Reading a nanobody interface on a bacterial YdhG-like protein

The starting design is a nanobody (VHH) of 113 residues, set against a mostly helical face of a bacterial YdhG-like domain-containing protein.

Target: MAFQKASQESGPLAVRHFLDKLEHPLKQEIEVVRALILAAKPELNEHIKWNAPSFCLQQEDRITFNLKSRDSIRLIFHRGAKAKAPLGKGYLIEDASGLLDWAAPDRAIATFTGMADVEAKKAALADVVKAWLAKAGEES

Starting design: QVQLQESGGGLVQPGGSLRLSCAASGTHTGWYSAGWYRQAPGKERELVASILSSGYAIYAESVEGRFTISRDNVKNTLYLQMNSLKPEDTAMYYCRDVEYNSWGQGTQVTVSS

All structures and binding outcomes here come from computation, and none from measurement. Numbering runs sequentially along each chain, without an antibody scheme.

The binder's E99 (CDR3) forms salt bridges with target R16 and R34, while its S33 (CDR1) hydrogen-bonds to both and its Y32 rests on R16. In CDR2, L52, Y56 and I58 cover the target's E31, V32, L36 and M115, and Y56 hydrogen-bonds to E119. The binder's V98 meets target L38, and its R96 hydrogen-bonds to the backbone of loop residue P42. Framework residues Y37, L47 and W103 lie against the target's A39 and P42.

Each variant edits the binder and is compared with the parent, the best design so far.

1. What does Y32R+Y56T+R96Y+E99L do to the starting design? Prediction: binding is greatly reduced. No reliable pose emerges. Leucine cannot replace E99's salt bridges to target R16 and R34, and R32 would bring positive charge near R16. Either could hurt, as could the other two edits.

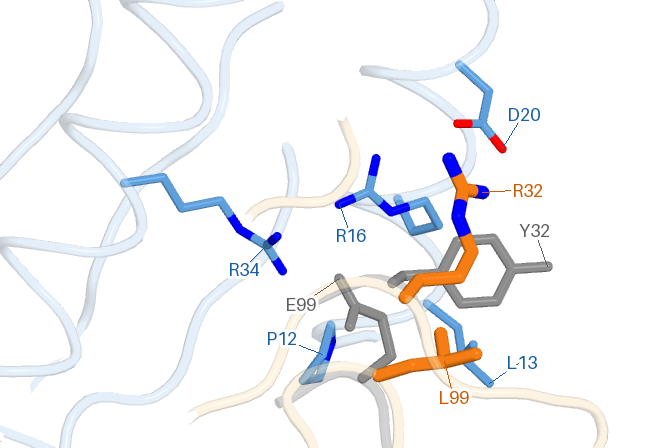
E99L and Y32R overlaid on the parent's pose near target R16, D20 and R34, with old side chains gray, new ones orange and target residues blue. The close-ups each come from a single predicted structure, whose polar contacts are dashed; a bond that most other predictions lack is treated as absent in the text.

2. How does L52K+Y59Q+R96M+E99Y fare? Prediction: binding is sharply reduced. The variant cannot be placed with confidence. The acid at 99 is gone again, and a charged lysine replaces the leucine lying on target E31 and V32. The binder's Y59 has no stable contact to lose.

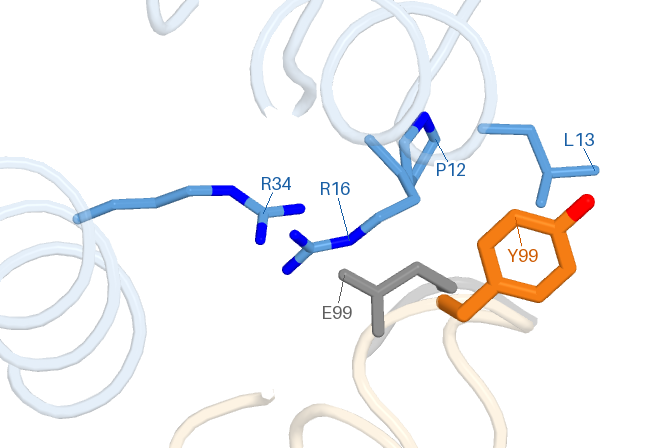
E99Y overlaid on the parent's pose near target L13, R16 and R34.

3. What about I58F+E99D? Prediction: binding is reduced. F58 touches target A35 as well as L36, and the binder's S53 gains a hydrogen bond to E31. However, the shorter D99 bridges only to R16, and S33 also lets go of R34. Looser contact with that arginine may outweigh the gains.

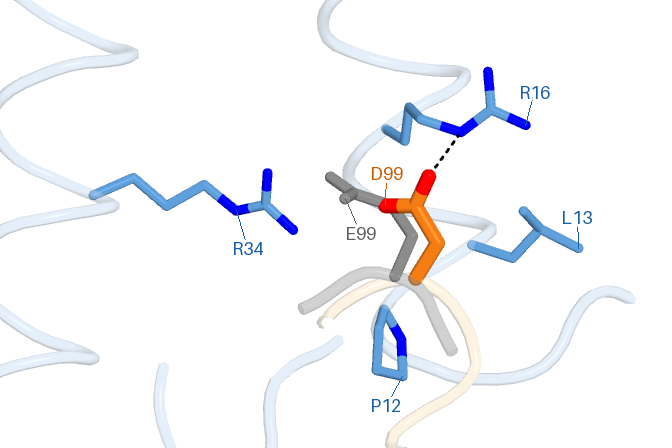
E99D beside target L13, R16 and R34.

4. Where does Y32M+S33T+S53G+V98P lead? Prediction: to reduced binding. M32 only grazes target R16 and D20, and T33 keeps the hydrogen bond to R34 but not to R16. P98 still covers L38, and position 53 makes no lasting contact either way. A weaker hold on R16 is a plausible cause.

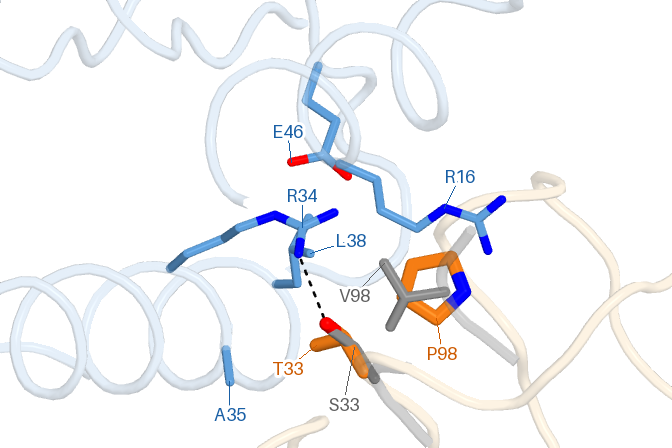
V98P and S33T with target R16, R34 and L38.

5. What follows from Y32R+S33Y+R96K+V98G? Prediction: binding is heavily reduced. The pose becomes uncertain. Tyrosine may crowd the space S33 occupies beside target R16 and R34, R32 may repel R16, and glycine removes the side chain covering L38.

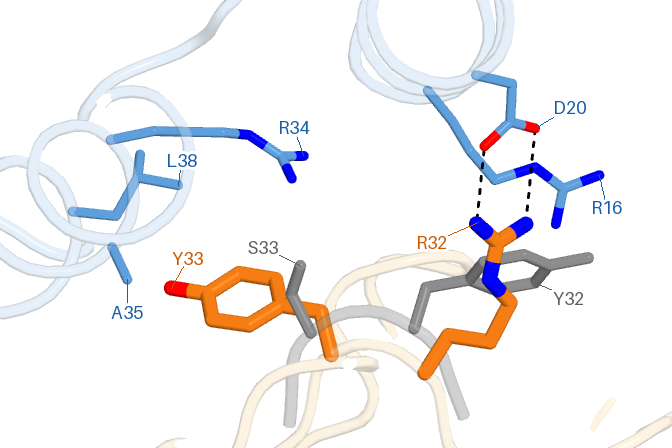
S33Y and Y32R near target R16, D20 and R34.

6. How does R96M+E99D compare with the parent? Prediction: binding is greatly reduced. M96 gives up the arginine's hydrogen bond and packing at target P42, and the binder's S33 loses its bond to R34. D99 keeps both salt bridges, so these alone evidently do not secure the interface.

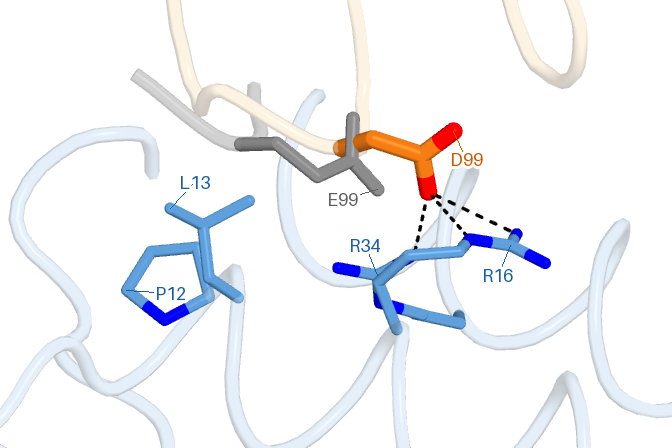
E99D with target P12, R16 and R34.

7. What comes of W31F+N101S? Prediction: binding is improved. Neither tryptophan nor phenylalanine at CDR1 position 31 holds a steady contact, and S101 in CDR3 merely brushes target P12. The contacts do not explain the gain. This variant becomes the parent.

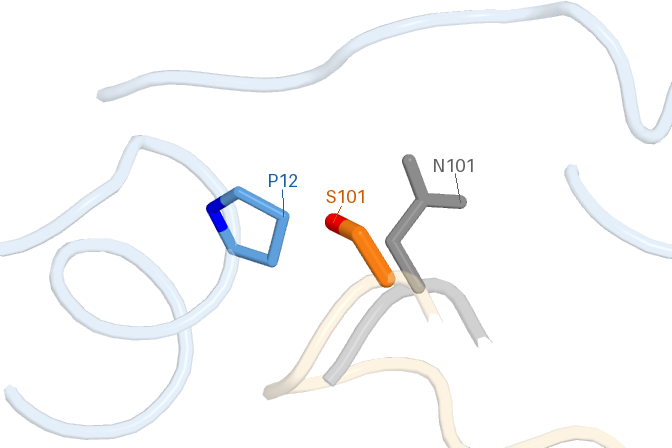
N101S beside target P12.

8. What does L52P+S53N+S54N+I58T do in CDR2? Prediction: binding is sharply reduced. No dependable pose is found. In this parent, both L52 and I58 pack on target V32, while the two serines touch the target only lightly. Proline and threonine probably thin that nonpolar cover, and proline may also distort the loop.

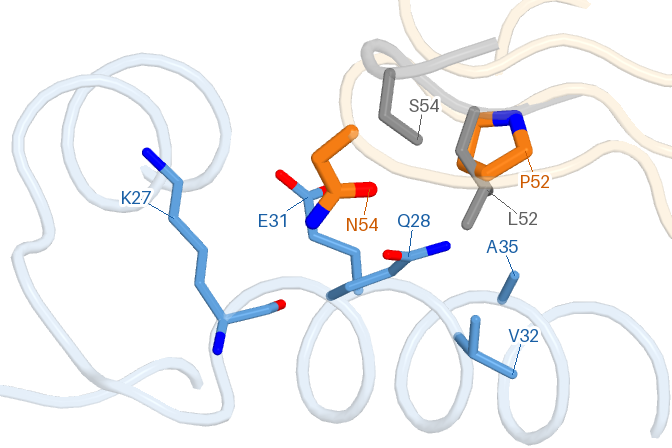
S54N and L52P overlaid on the parent's pose near target Q28, E31 and V32.

9. How does S53R+S101N turn out? Prediction: binding is reduced. Where serine grazed target R16 and D20, R53 bridges to D20 but sits close to the like charge of R16. The binder's S33 loses its bond to R16, and its R96 loses contacts at L38 and P42. Repulsion may contribute here, though restoring N101, which still brushes P12, could matter too.

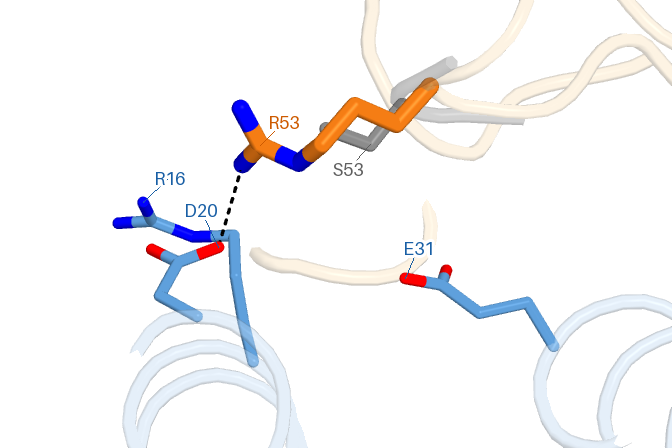
S53R among target R16, D20 and E31.

10. What is the effect of Y56H+R96Y? Prediction: binding is heavily reduced. H56 hydrogen-bonds to target Q28 but gives up tyrosine's packing on Q28, V32 and M115. Y96 scarcely reaches P42 and loses arginine's bonds to the L38 and P42 backbone. Two separate regions loosen, and their shares are unknown.

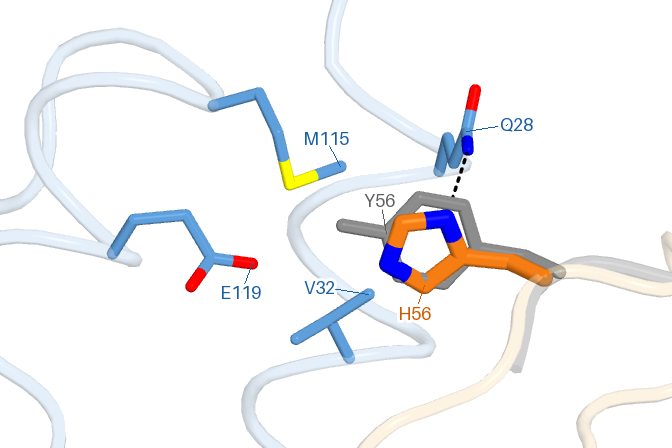
Y56H with target Q28, V32, M115 and E119.

11. What happens with Y32K+S33L? Prediction: binding is improved. K32 packs on target R16 as tyrosine did. L33 trades serine's hydrogen bonds to R16 and R34 for packing on A35, which the binder's L52 now reaches too. Nonpolar cover of this small alanine seems to outweigh the losses, which include I58's contact with target V32 and E99's with L13. Both edits pass into the new parent.

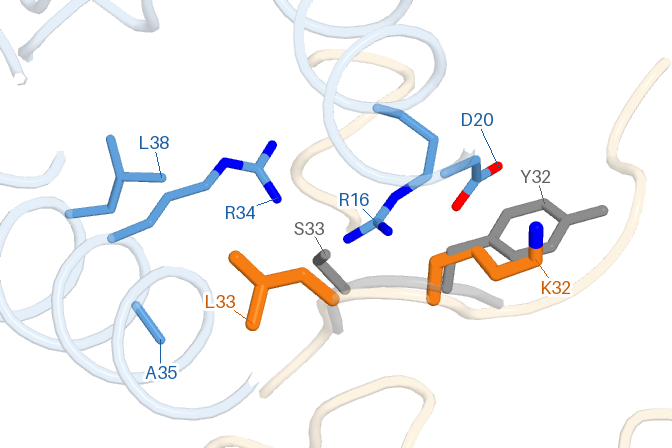
S33L and Y32K near target R16, R34 and A35.

12. Where does L33R+I58T+E99D+Y100H leave the design? Prediction: with greatly reduced binding. The variant has no trustworthy pose. Both L33 and I58, which cover target A35, turn polar, and R33 would approach two target arginines. These are likelier causes than shortening the acid or replacing Y100, which only skims target L13.

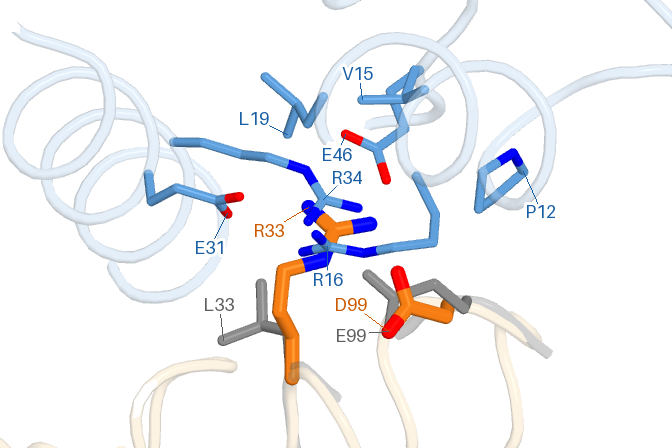
E99D and L33R overlaid on the parent's pose near target R16, E31 and R34.

13. How does K32F+L33D+A57L+S101N fare? Prediction: binding is reduced. D33 gains salt bridges to target R16 and R34, but abandons A35 and sits near the like-charged E31. F32 loses the contact with R16, while L57 and N101 make no steady contact. The added salt bridges apparently fail to repay these costs.

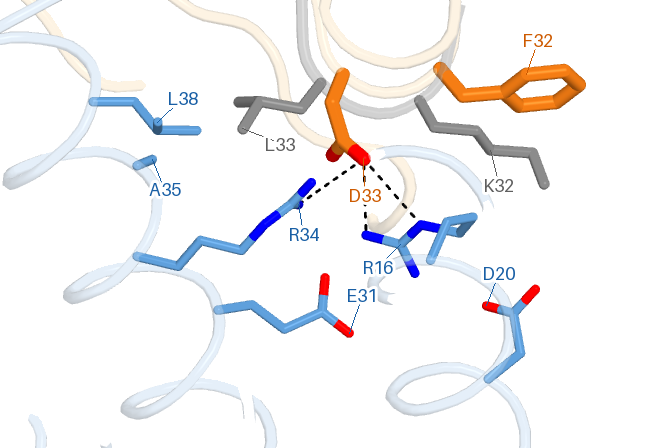
L33D and K32F with target R16, E31, R34 and A35.

14. What does G30P+S53R+R96V+E99D bring? Prediction: binding is improved. D99 keeps both salt bridges and adds a backbone-to-backbone hydrogen bond with target L13. The binder's K32 now bridges to D20, and its Y56 packs on E119. These gains seem to outweigh V96's loss of contact with L38 and P42, and a like-charge approach of framework E44 to target E43. P30 and R53 make no lasting contact. No single edit can take the credit, and all four enter the new parent.

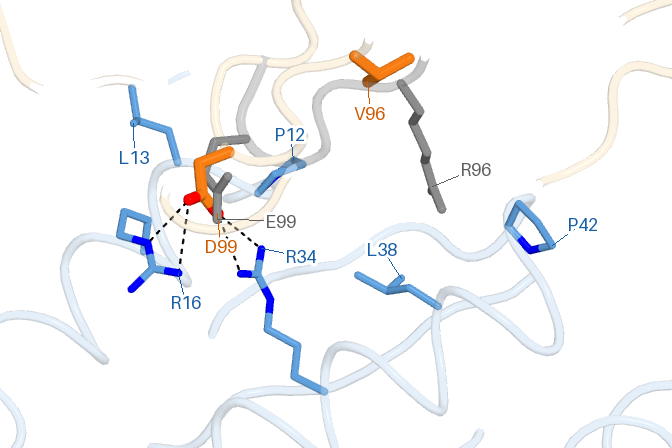
E99D and R96V with target L13, R16, R34, L38 and P42.

15. What results from L52N+S101G? Prediction: binding is sharply reduced. No convincing pose remains. Polar asparagine is probably a poor substitute for the leucine spanning target E31, V32 and A35. S101 only brushes P12, though glycine could loosen CDR3.

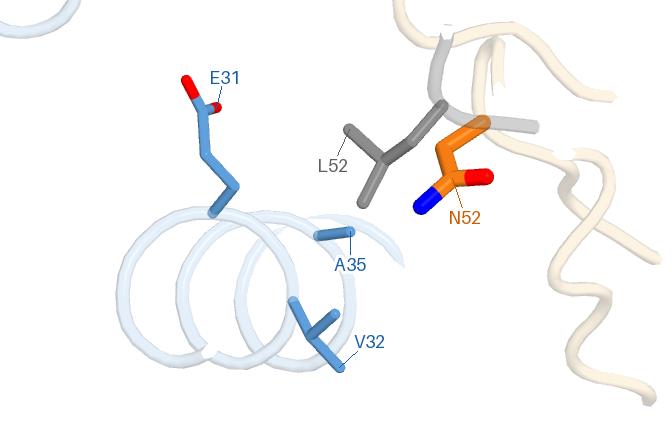
L52N beside target E31, V32 and A35.

16. How does L33Y+D99T turn out? Prediction: binding is greatly reduced. The binder's placement is unresolved. Threonine lacks the charge to pair with target R16 and R34, and tyrosine may be too bulky for leucine's place over A35.

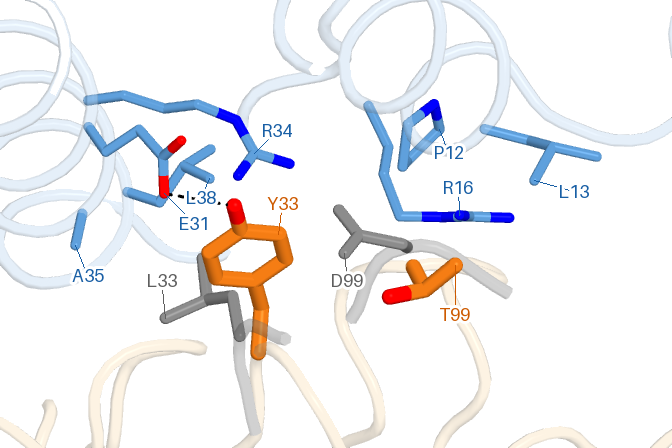
D99T and L33Y overlaid on the parent's pose near target R16, R34 and A35.

The best design overall is variant 14, with a confidently modelled interface and predicted binding greatly improved over the start. It carries G30P+W31F+Y32K+S33L+S53R+R96V+E99D+N101S.

Final design: QVQLQESGGGLVQPGGSLRLSCAASGTHTPFKLAGWYRQAPGKERELVASILRSGYAIYAESVEGRFTISRDNVKNTLYLQMNSLKPEDTAMYYCVDVDYSSWGQGTQVTVSS

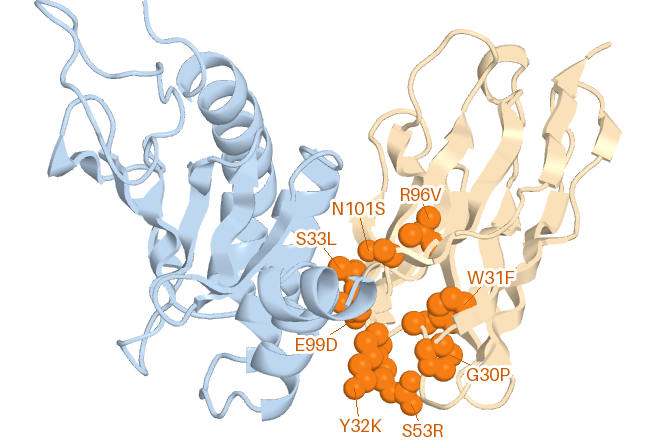
The whole final complex, with the target pale blue, the binder pale orange and side chains that differ from the start as orange spheres.

What does this target want? Every variant combines edits, so the lessons are inferences. The predictions favor an acid at binder position 99, facing target R16 and R34. Glutamate and aspartate can both serve, whereas every variant with a neutral residue there loses its pose. Nearby, they favor K32, which can lie along R16 and pair with D20.

They also favor nonpolar cover of the target's V32, A35 and L36 by binder L33, L52 and I58, with Y56 packing on V32 and hydrogen-bonding to E119. The binder's Y100 on target L13, L47 on A39 and Y37 on P42 complete the interface. R96's backbone bonds can be spared in the final combination, although the other variants that replace it fare poorly.

The predictions argue against removing the charge at 99, putting polar residues or proline at 52, threonine at 58, or a smaller residue at 56, and placing a charged or bulky aromatic side chain at 33.